# Replacements in an antibody Fv against a bacterial peptidase A2 domain-containing protein

Target, a bacterial peptidase A2 domain-containing protein: MTKILYTIDRQSGVGMPLVDLKLSKGPKGLTVSALVDSGASLNILPMDVGLELGLVWEEQNYVIDLGGMLQGVQAYGVVLEAQIGDSPPTHLAFAWVNRPSSQIRTLLGQVNFFQEYDVYFYGSEQAFEIKPKSA

Starting antibody Fv: VH: EVKLVESGGGLVKPGGSLKLSCAASGFIFSSYTMSWVRQTADKRLEWVASIFEGGFKSYSGSVKGRFTISRDIARNILYLQMSSLRSEDTAMYYCARSEGFGLIFDHWGQGTLVTVSS VL: DVVVTQTPLSLPVSLGDQASISCRSSEVLVTSSGRSYIEWYLQKPGQSPKLLIYKVSNRFPGVPDRFSGSGSGTDFTLKISRVEAEDLGVYYCFDGFILPPKFGGGTKLEIK

The site ran from the target's Tyr62–Asp65 strand, across Val79 and His91, to helical Glu116 and the C-terminal tail. The heavy chain (HC) paired its backbone with that strand through CDR-H2. The light chain (LC) placed CDR-L3 against Tyr62 and Val79, and CDR-L1 along His91 and Glu116.

Antibody residues are marked HC or LC and numbered sequentially along each chain; unmarked residues belong to the target. All structures and outcomes here were computed, and none was measured. Each trial was compared with the best design so far, called the reference.

## Trial 1: HC Phe52 to Tyr, HC Ser58 to Thr

HC Phe52, which grazed Tyr62, became Tyr, and HC Ser58, which packed against and hydrogen-bonded to it, became Thr. The pair was predicted to boost binding and became the reference. HC Tyr52 remained marginal, while HC Thr58 kept the packing without the hydrogen bond. Threonine's methyl may suit the aromatic ring, but neither replacement was tested alone.

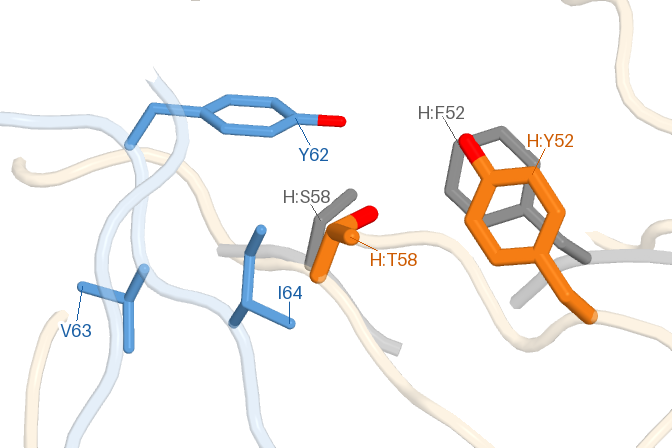
HC Phe52 to Tyr and HC Ser58 to Thr near Tyr62, with old side chains gray, new ones orange and target residues blue. Each close-up shows one of several predicted models, with close polar atoms joined by dashes; the description keeps to bonds found in a majority of the models.

## Trial 2: HC Phe56 to Tyr, LC Ser33 to Arg

HC Phe56 lay against Ser41, Leu42 and Val111, and LC Ser33 against Ala135. Replacing them with Tyr and Arg was predicted to be tolerated, with no real gain, so the reference stood. HC Tyr56 lost Val111, while LC Arg33 added Ser134 and a hydrogen bond to the Gln115 backbone. These changes may have offset each other.

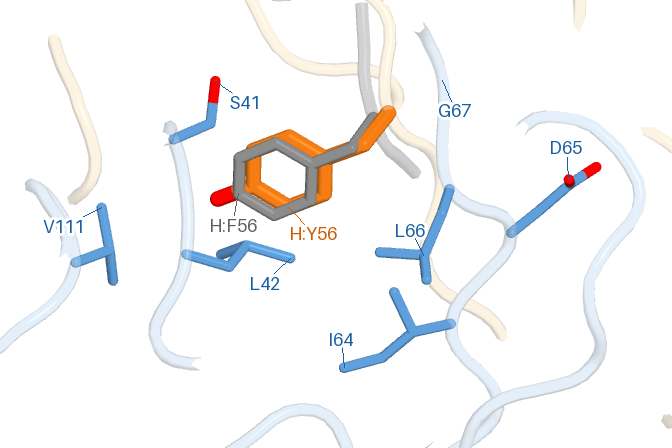
HC Phe56 to Tyr beside Ser41, Leu42 and Val111.

## Trial 3: LC Phe97 to Arg, LC Leu99 to Arg

Arginine replaced both LC Phe97, which rested on His91, and LC Leu99, which covered Tyr62, Gly77, Val78 and Val79. This was predicted to be severely damaging and was discarded. No reliable pose emerged, but two positive charges would plausibly be costly to bury on this largely nonpolar surface.

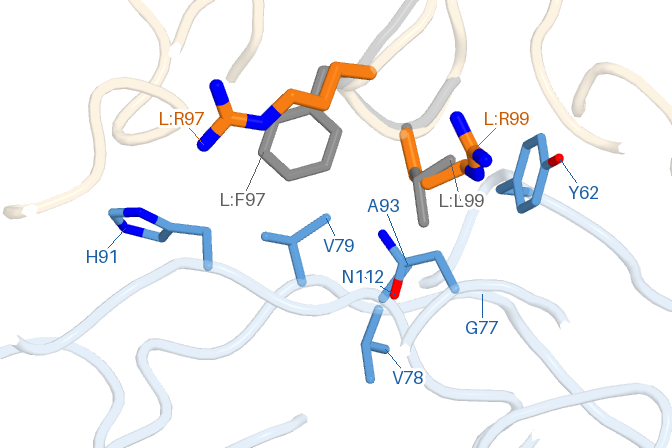
LC Phe97 to Arg and LC Leu99 to Arg near Tyr62, Val79 and His91, overlaid on the earlier pose.

## Trial 4: LC Val30 to Leu, LC Ser33 to Asp

LC Val30, whose backbone hydrogen-bonded to His91, became Leu, and LC Ser33, against Ala135, became Asp. Predicted binding diminished sharply, and both were dropped. The complex could not be modelled with confidence. Aspartate may have repelled nearby Glu116, or leucine may have disturbed the backbone pairing.

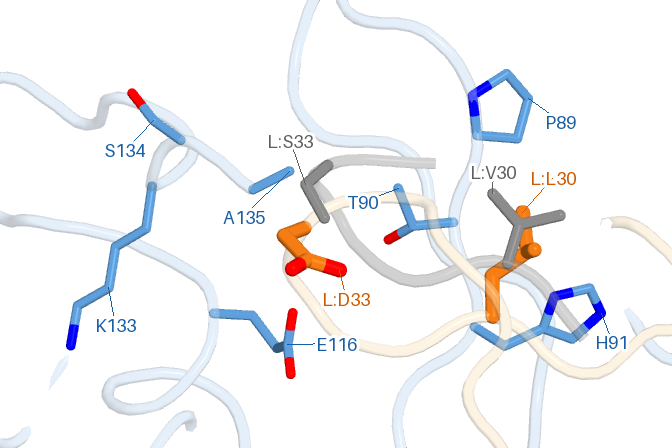
LC Val30 to Leu and LC Ser33 to Asp near His91, Glu116 and Ala135, overlaid on the earlier pose.

## Trial 5: HC Thr58 to Ile, LC Ser33 to Val

Ile replaced HC Thr58 against Tyr62, and Val replaced LC Ser33 against Ala135. The combination was predicted to be very damaging and was set aside. LC Val33 added Ser134, but HC Ile58 moved to Ile64. HC Trp47 lost Tyr62, and hydrogen bonds from HC Gly61 to Asn61 and HC Lys64 to Tyr76 disappeared. The bulkier isoleucine may have displaced the HC along this strand.

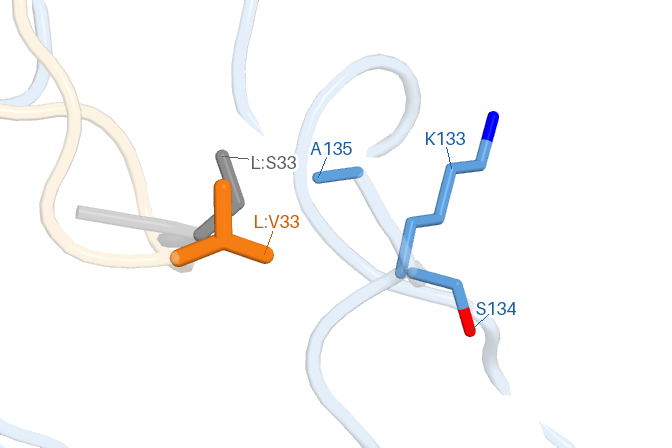
LC Ser33 to Val beside Lys133, Ser134 and Ala135.

## Trial 6: LC Val30 to Thr, LC Leu99 to Tyr

LC Val30, paired with His91, became Thr, while LC Leu99, spanning Tyr62 and Gly77–Val79, became Tyr. These replacements were predicted to diminish binding and were not kept. LC Thr30 preserved the backbone bonds, and LC Tyr99 traded Val78 for Ala93. A flat, polar-tipped ring may fit this patch less well than leucine, though threonine could also have contributed.

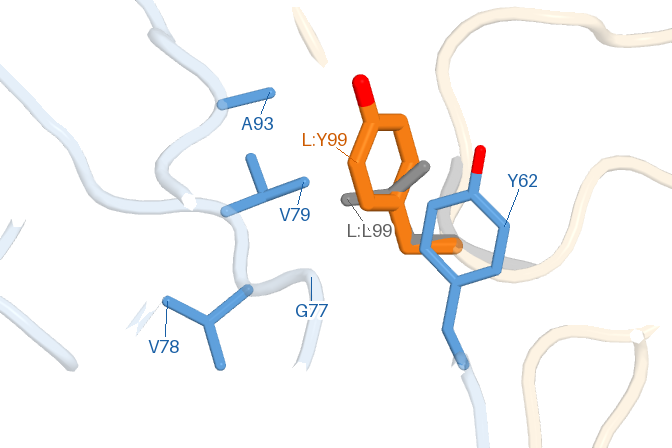
LC Leu99 to Tyr among Tyr62, Gly77, Val78, Val79 and Ala93.

## Trial 7: HC Tyr52 to Leu, LC Arg35 to Phe

Leu replaced HC Tyr52, at the fringe of Tyr62, and Phe replaced LC Arg35, which leaned on Ala135. The prediction was for diminished binding, leaving the reference in place. Neither new side chain held a steady contact. Contacts elsewhere were both gained and lost, offering no clear explanation.

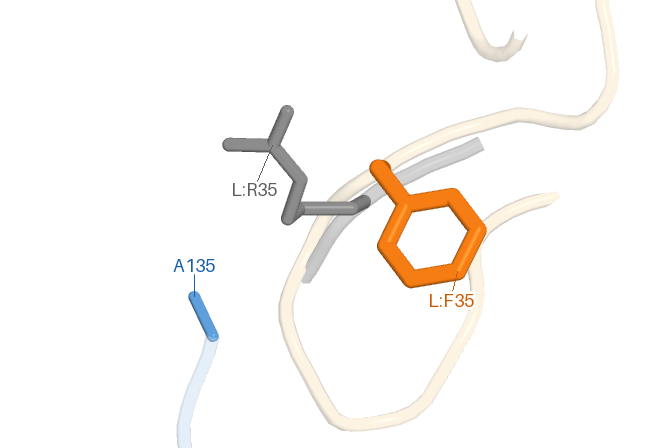
LC Arg35 to Phe near Ala135.

## Trial 8: HC Thr58 to Ser, LC Leu99 to Val

HC Thr58, on Tyr62, reverted to Ser, and LC Leu99, on Tyr62 and Gly77–Val79, shortened to Val. Together they were predicted to be damaging, so neither was retained. Both kept their partners, and HC Tyr52 even gained a hydrogen bond to Tyr62. Smaller side chains may simply have filled the space around that ring less completely.

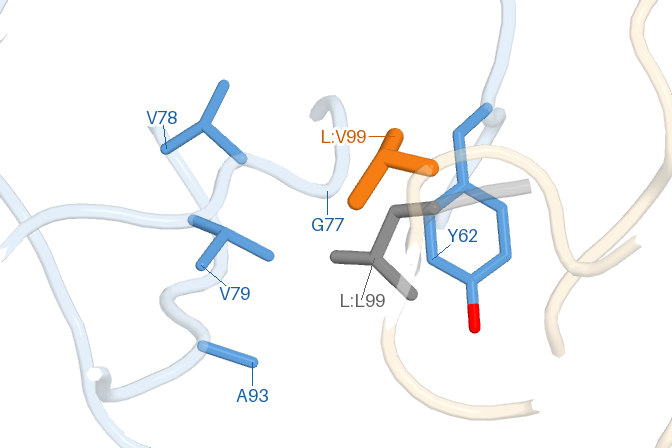
LC Leu99 to Val against Tyr62, Gly77, Val78 and Val79.

## Trial 9: HC Gly102 to Asp, LC Arg35 to Leu

HC Gly102, which just reached Gln115, became Asp, and LC Arg35, on Ala135, became Leu. Predicted binding was essentially unchanged, as was the reference. HC Asp102 hydrogen-bonded to Gln115, while LC Leu35 made no lasting contact. The new bond may have balanced that loss, or both may have mattered little.

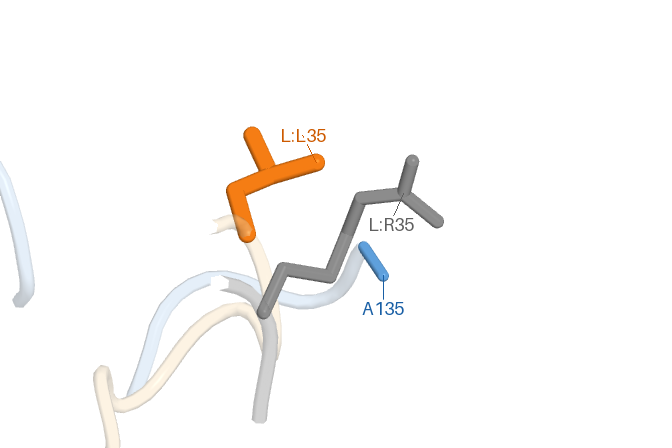
LC Arg35 to Leu near Ala135.

## Trial 10: LC Tyr37 to Asn, LC Phe97 to Trp

LC Tyr37 hydrogen-bonded to Glu116, and LC Phe97 packed against His91. Their replacement by Asn and Trp was predicted to be tolerated, without displacing the reference. LC Asn37 lost steady contact, and LC Trp97 lay against Asn112 instead of His91. LC Ser33 picked up hydrogen bonds to Glu116, perhaps compensating for the missing tyrosine.

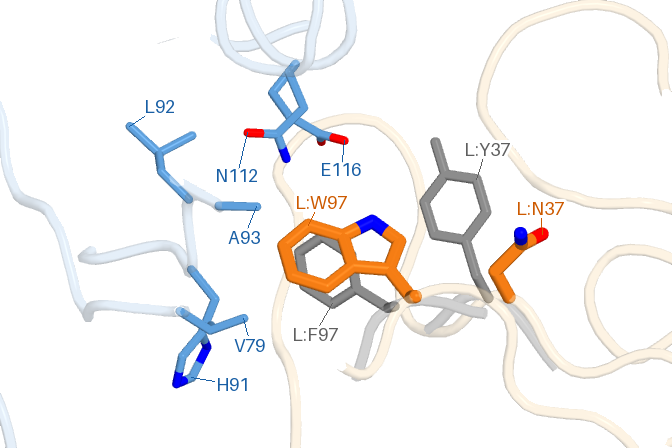
LC Tyr37 to Asn and LC Phe97 to Trp near His91, Asn112 and Glu116.

## Trial 11: HC Phe56 to Tyr, LC Ser32 to Gly

HC Phe56, on Ser41, Leu42 and Val111, became Tyr. LC Ser32, which hydrogen-bonded to Glu116 and packed against it, Tyr117 and Pro132, became Gly. The predicted effect was neutral, and the reference stayed. HC Tyr56 kept only Leu42, and LC Gly32 made only glancing contacts. LC Thr31 and LC Ser33 took over bonding to Glu116, suggesting that the hydroxyl at LC 32 was dispensable.

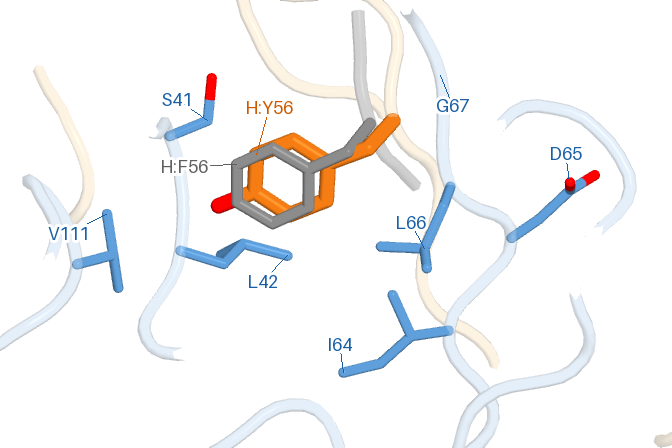
HC Phe56 to Tyr near Ser41, Leu42 and Val111.

## Trial 12: HC Gly102 to Tyr, LC Phe97 to Met

Tyr replaced HC Gly102, at the edge of Gln115, and Met replaced LC Phe97, on His91. This pair was predicted to be advantageous and was carried forward as the reference. HC Tyr102 hydrogen-bonded to Asn112, and neighboring HC Phe101 gained Ala93 and Asn112 while losing Gln110. LC Met97 only brushed Val79 and His91. Tyrosine's reach probably helped, though flexible methionine may also have let CDR-H3 settle closer.

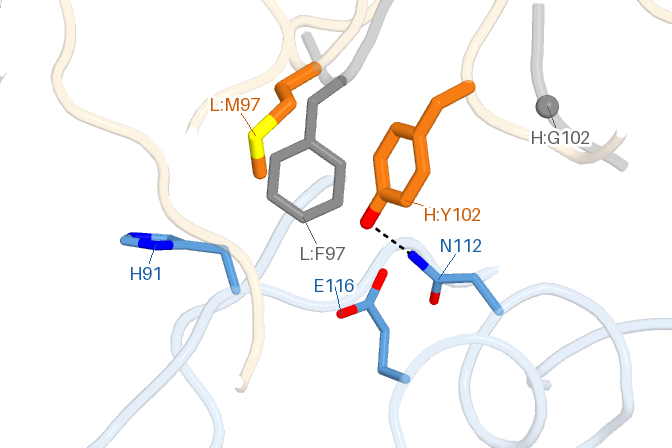
HC Gly102 to Tyr and LC Phe97 to Met near His91, Asn112 and Glu116.

## Trial 13: LC Leu29 to Phe, LC Ser32 to Ala

LC Leu29, on Val79 and His91, became Phe. LC Ser32, which hydrogen-bonded to Thr90 and Glu116 and touched Tyr117, became Ala. A boost in binding was predicted, making this the new reference. LC Phe29 kept both partners, while LC Ala32 packed against Thr90, Glu116 and Tyr117 and retained a backbone bond to Glu116. The ring may have covered its patch more fully, and alanine may have kept packing that glycine lacked without burying a hydroxyl.

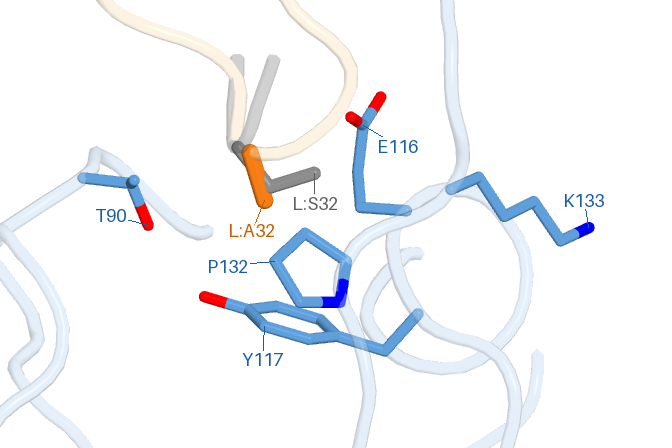
LC Ser32 to Ala among Thr90, Glu116, Tyr117 and Pro132.

## Trial 14: HC Gly54 to Thr, LC Ser33 to Trp

HC Gly54, which skimmed Ser41, became Thr. LC Ser33, by now hydrogen-bonded to Glu116 and the Ala135 backbone and touching Lys133, became Trp. The variant was predicted to diminish binding and was dropped. HC Thr54 remained peripheral, while LC Trp33 merely grazed Glu116 and Lys133. The lost hydrogen bonds were a likely cause, although replacing glycine could also have strained CDR-H2.

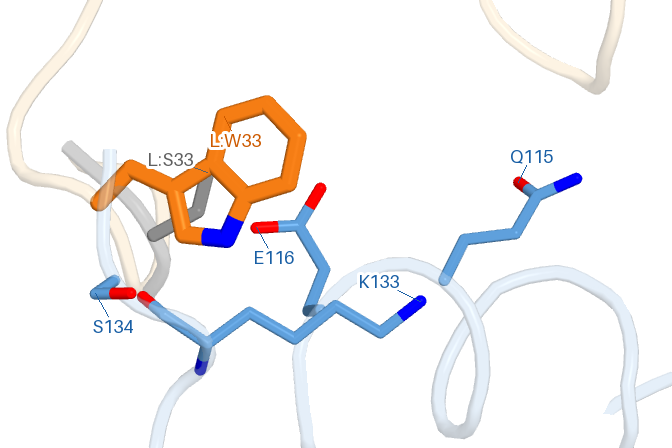
LC Ser33 to Trp near Gln115, Glu116, Lys133 and Ser134.

## Trial 15: HC Tyr59 to Glu, LC Phe29 to Trp

Glu replaced HC Tyr59, which packed against Val63 and paired with its backbone, and Trp replaced LC Phe29, on Val79 and His91. The reference held, since this was predicted to be damaging. Both positions kept their contacts, though HC Phe101 lost Ala93. The cause was unclear: glutamate may suit nonpolar Val63 poorly, or tryptophan may have been too large.

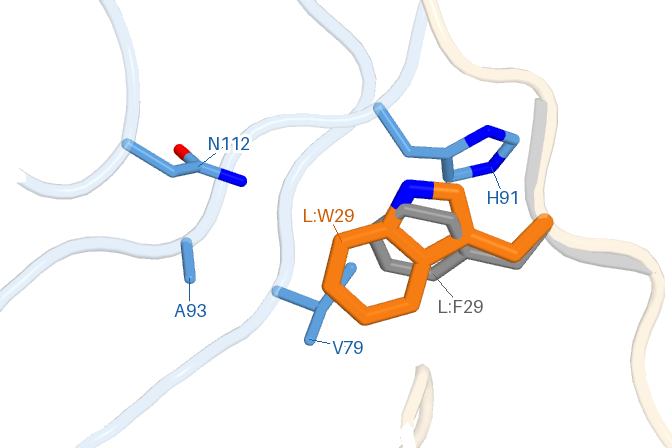
LC Phe29 to Trp near Val79, His91, Ala93 and Asn112.

## The final design and the target's preferences

The best design, from trial 13, was: VH: EVKLVESGGGLVKPGGSLKLSCAASGFIFSSYTMSWVRQTADKRLEWVASIYEGGFKTYSGSVKGRFTISRDIARNILYLQMSSLRSEDTAMYYCARSEGFYLIFDHWGQGTLVTVSS VL: DVVVTQTPLSLPVSLGDQASISCRSSEVFVTASGRSYIEWYLQKPGQSPKLLIYKVSNRFPGVPDRFSGSGSGTDFTLKISRVEAEDLGVYYCFDGMILPPKFGGGTKLEIK

It carried HC Tyr52, Thr58 and Tyr102 with LC Phe29, Ala32 and Met97. Its modelled interface was confident, and it was predicted to bind far better than the start.

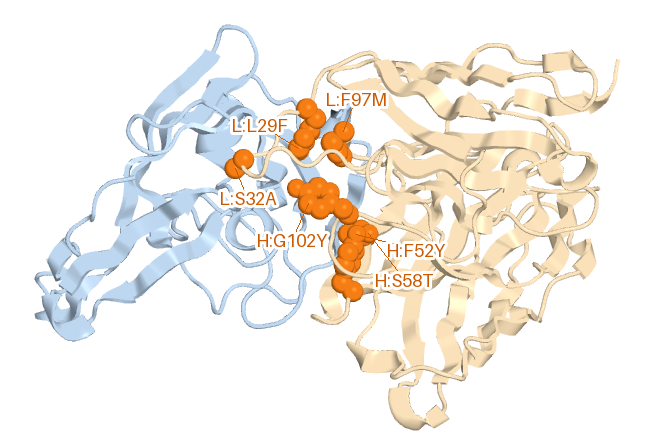
The final complex, with the target pale blue, the antibody pale orange and side chains differing from the start as orange spheres.

Because replacements came in pairs, individual preferences remain inferences. The predictions favored preserving backbone pairing from HC Lys57, Tyr59 and Gly61 to Asp65, Val63 and Asn61, and from LC Val30 to His91. Around it, they favored well-fitted packing: HC Thr58 and LC Leu99 at Tyr62, LC Phe29 over Val79 and His91, and aromatic HC 56 and 101 near Leu42 and Val111. The polar Asn112–Glu116 region suited a long hydrogen-bonding tyrosine at HC 102, a small alanine at LC 32 and serine at LC 33.

The predictions argued against paired arginines at LC 97 and 99, smaller or aromatic substitutes for LC Leu99, isoleucine at HC 58, tryptophan at LC 29, and acidic or hydrophobic residues at LC 33.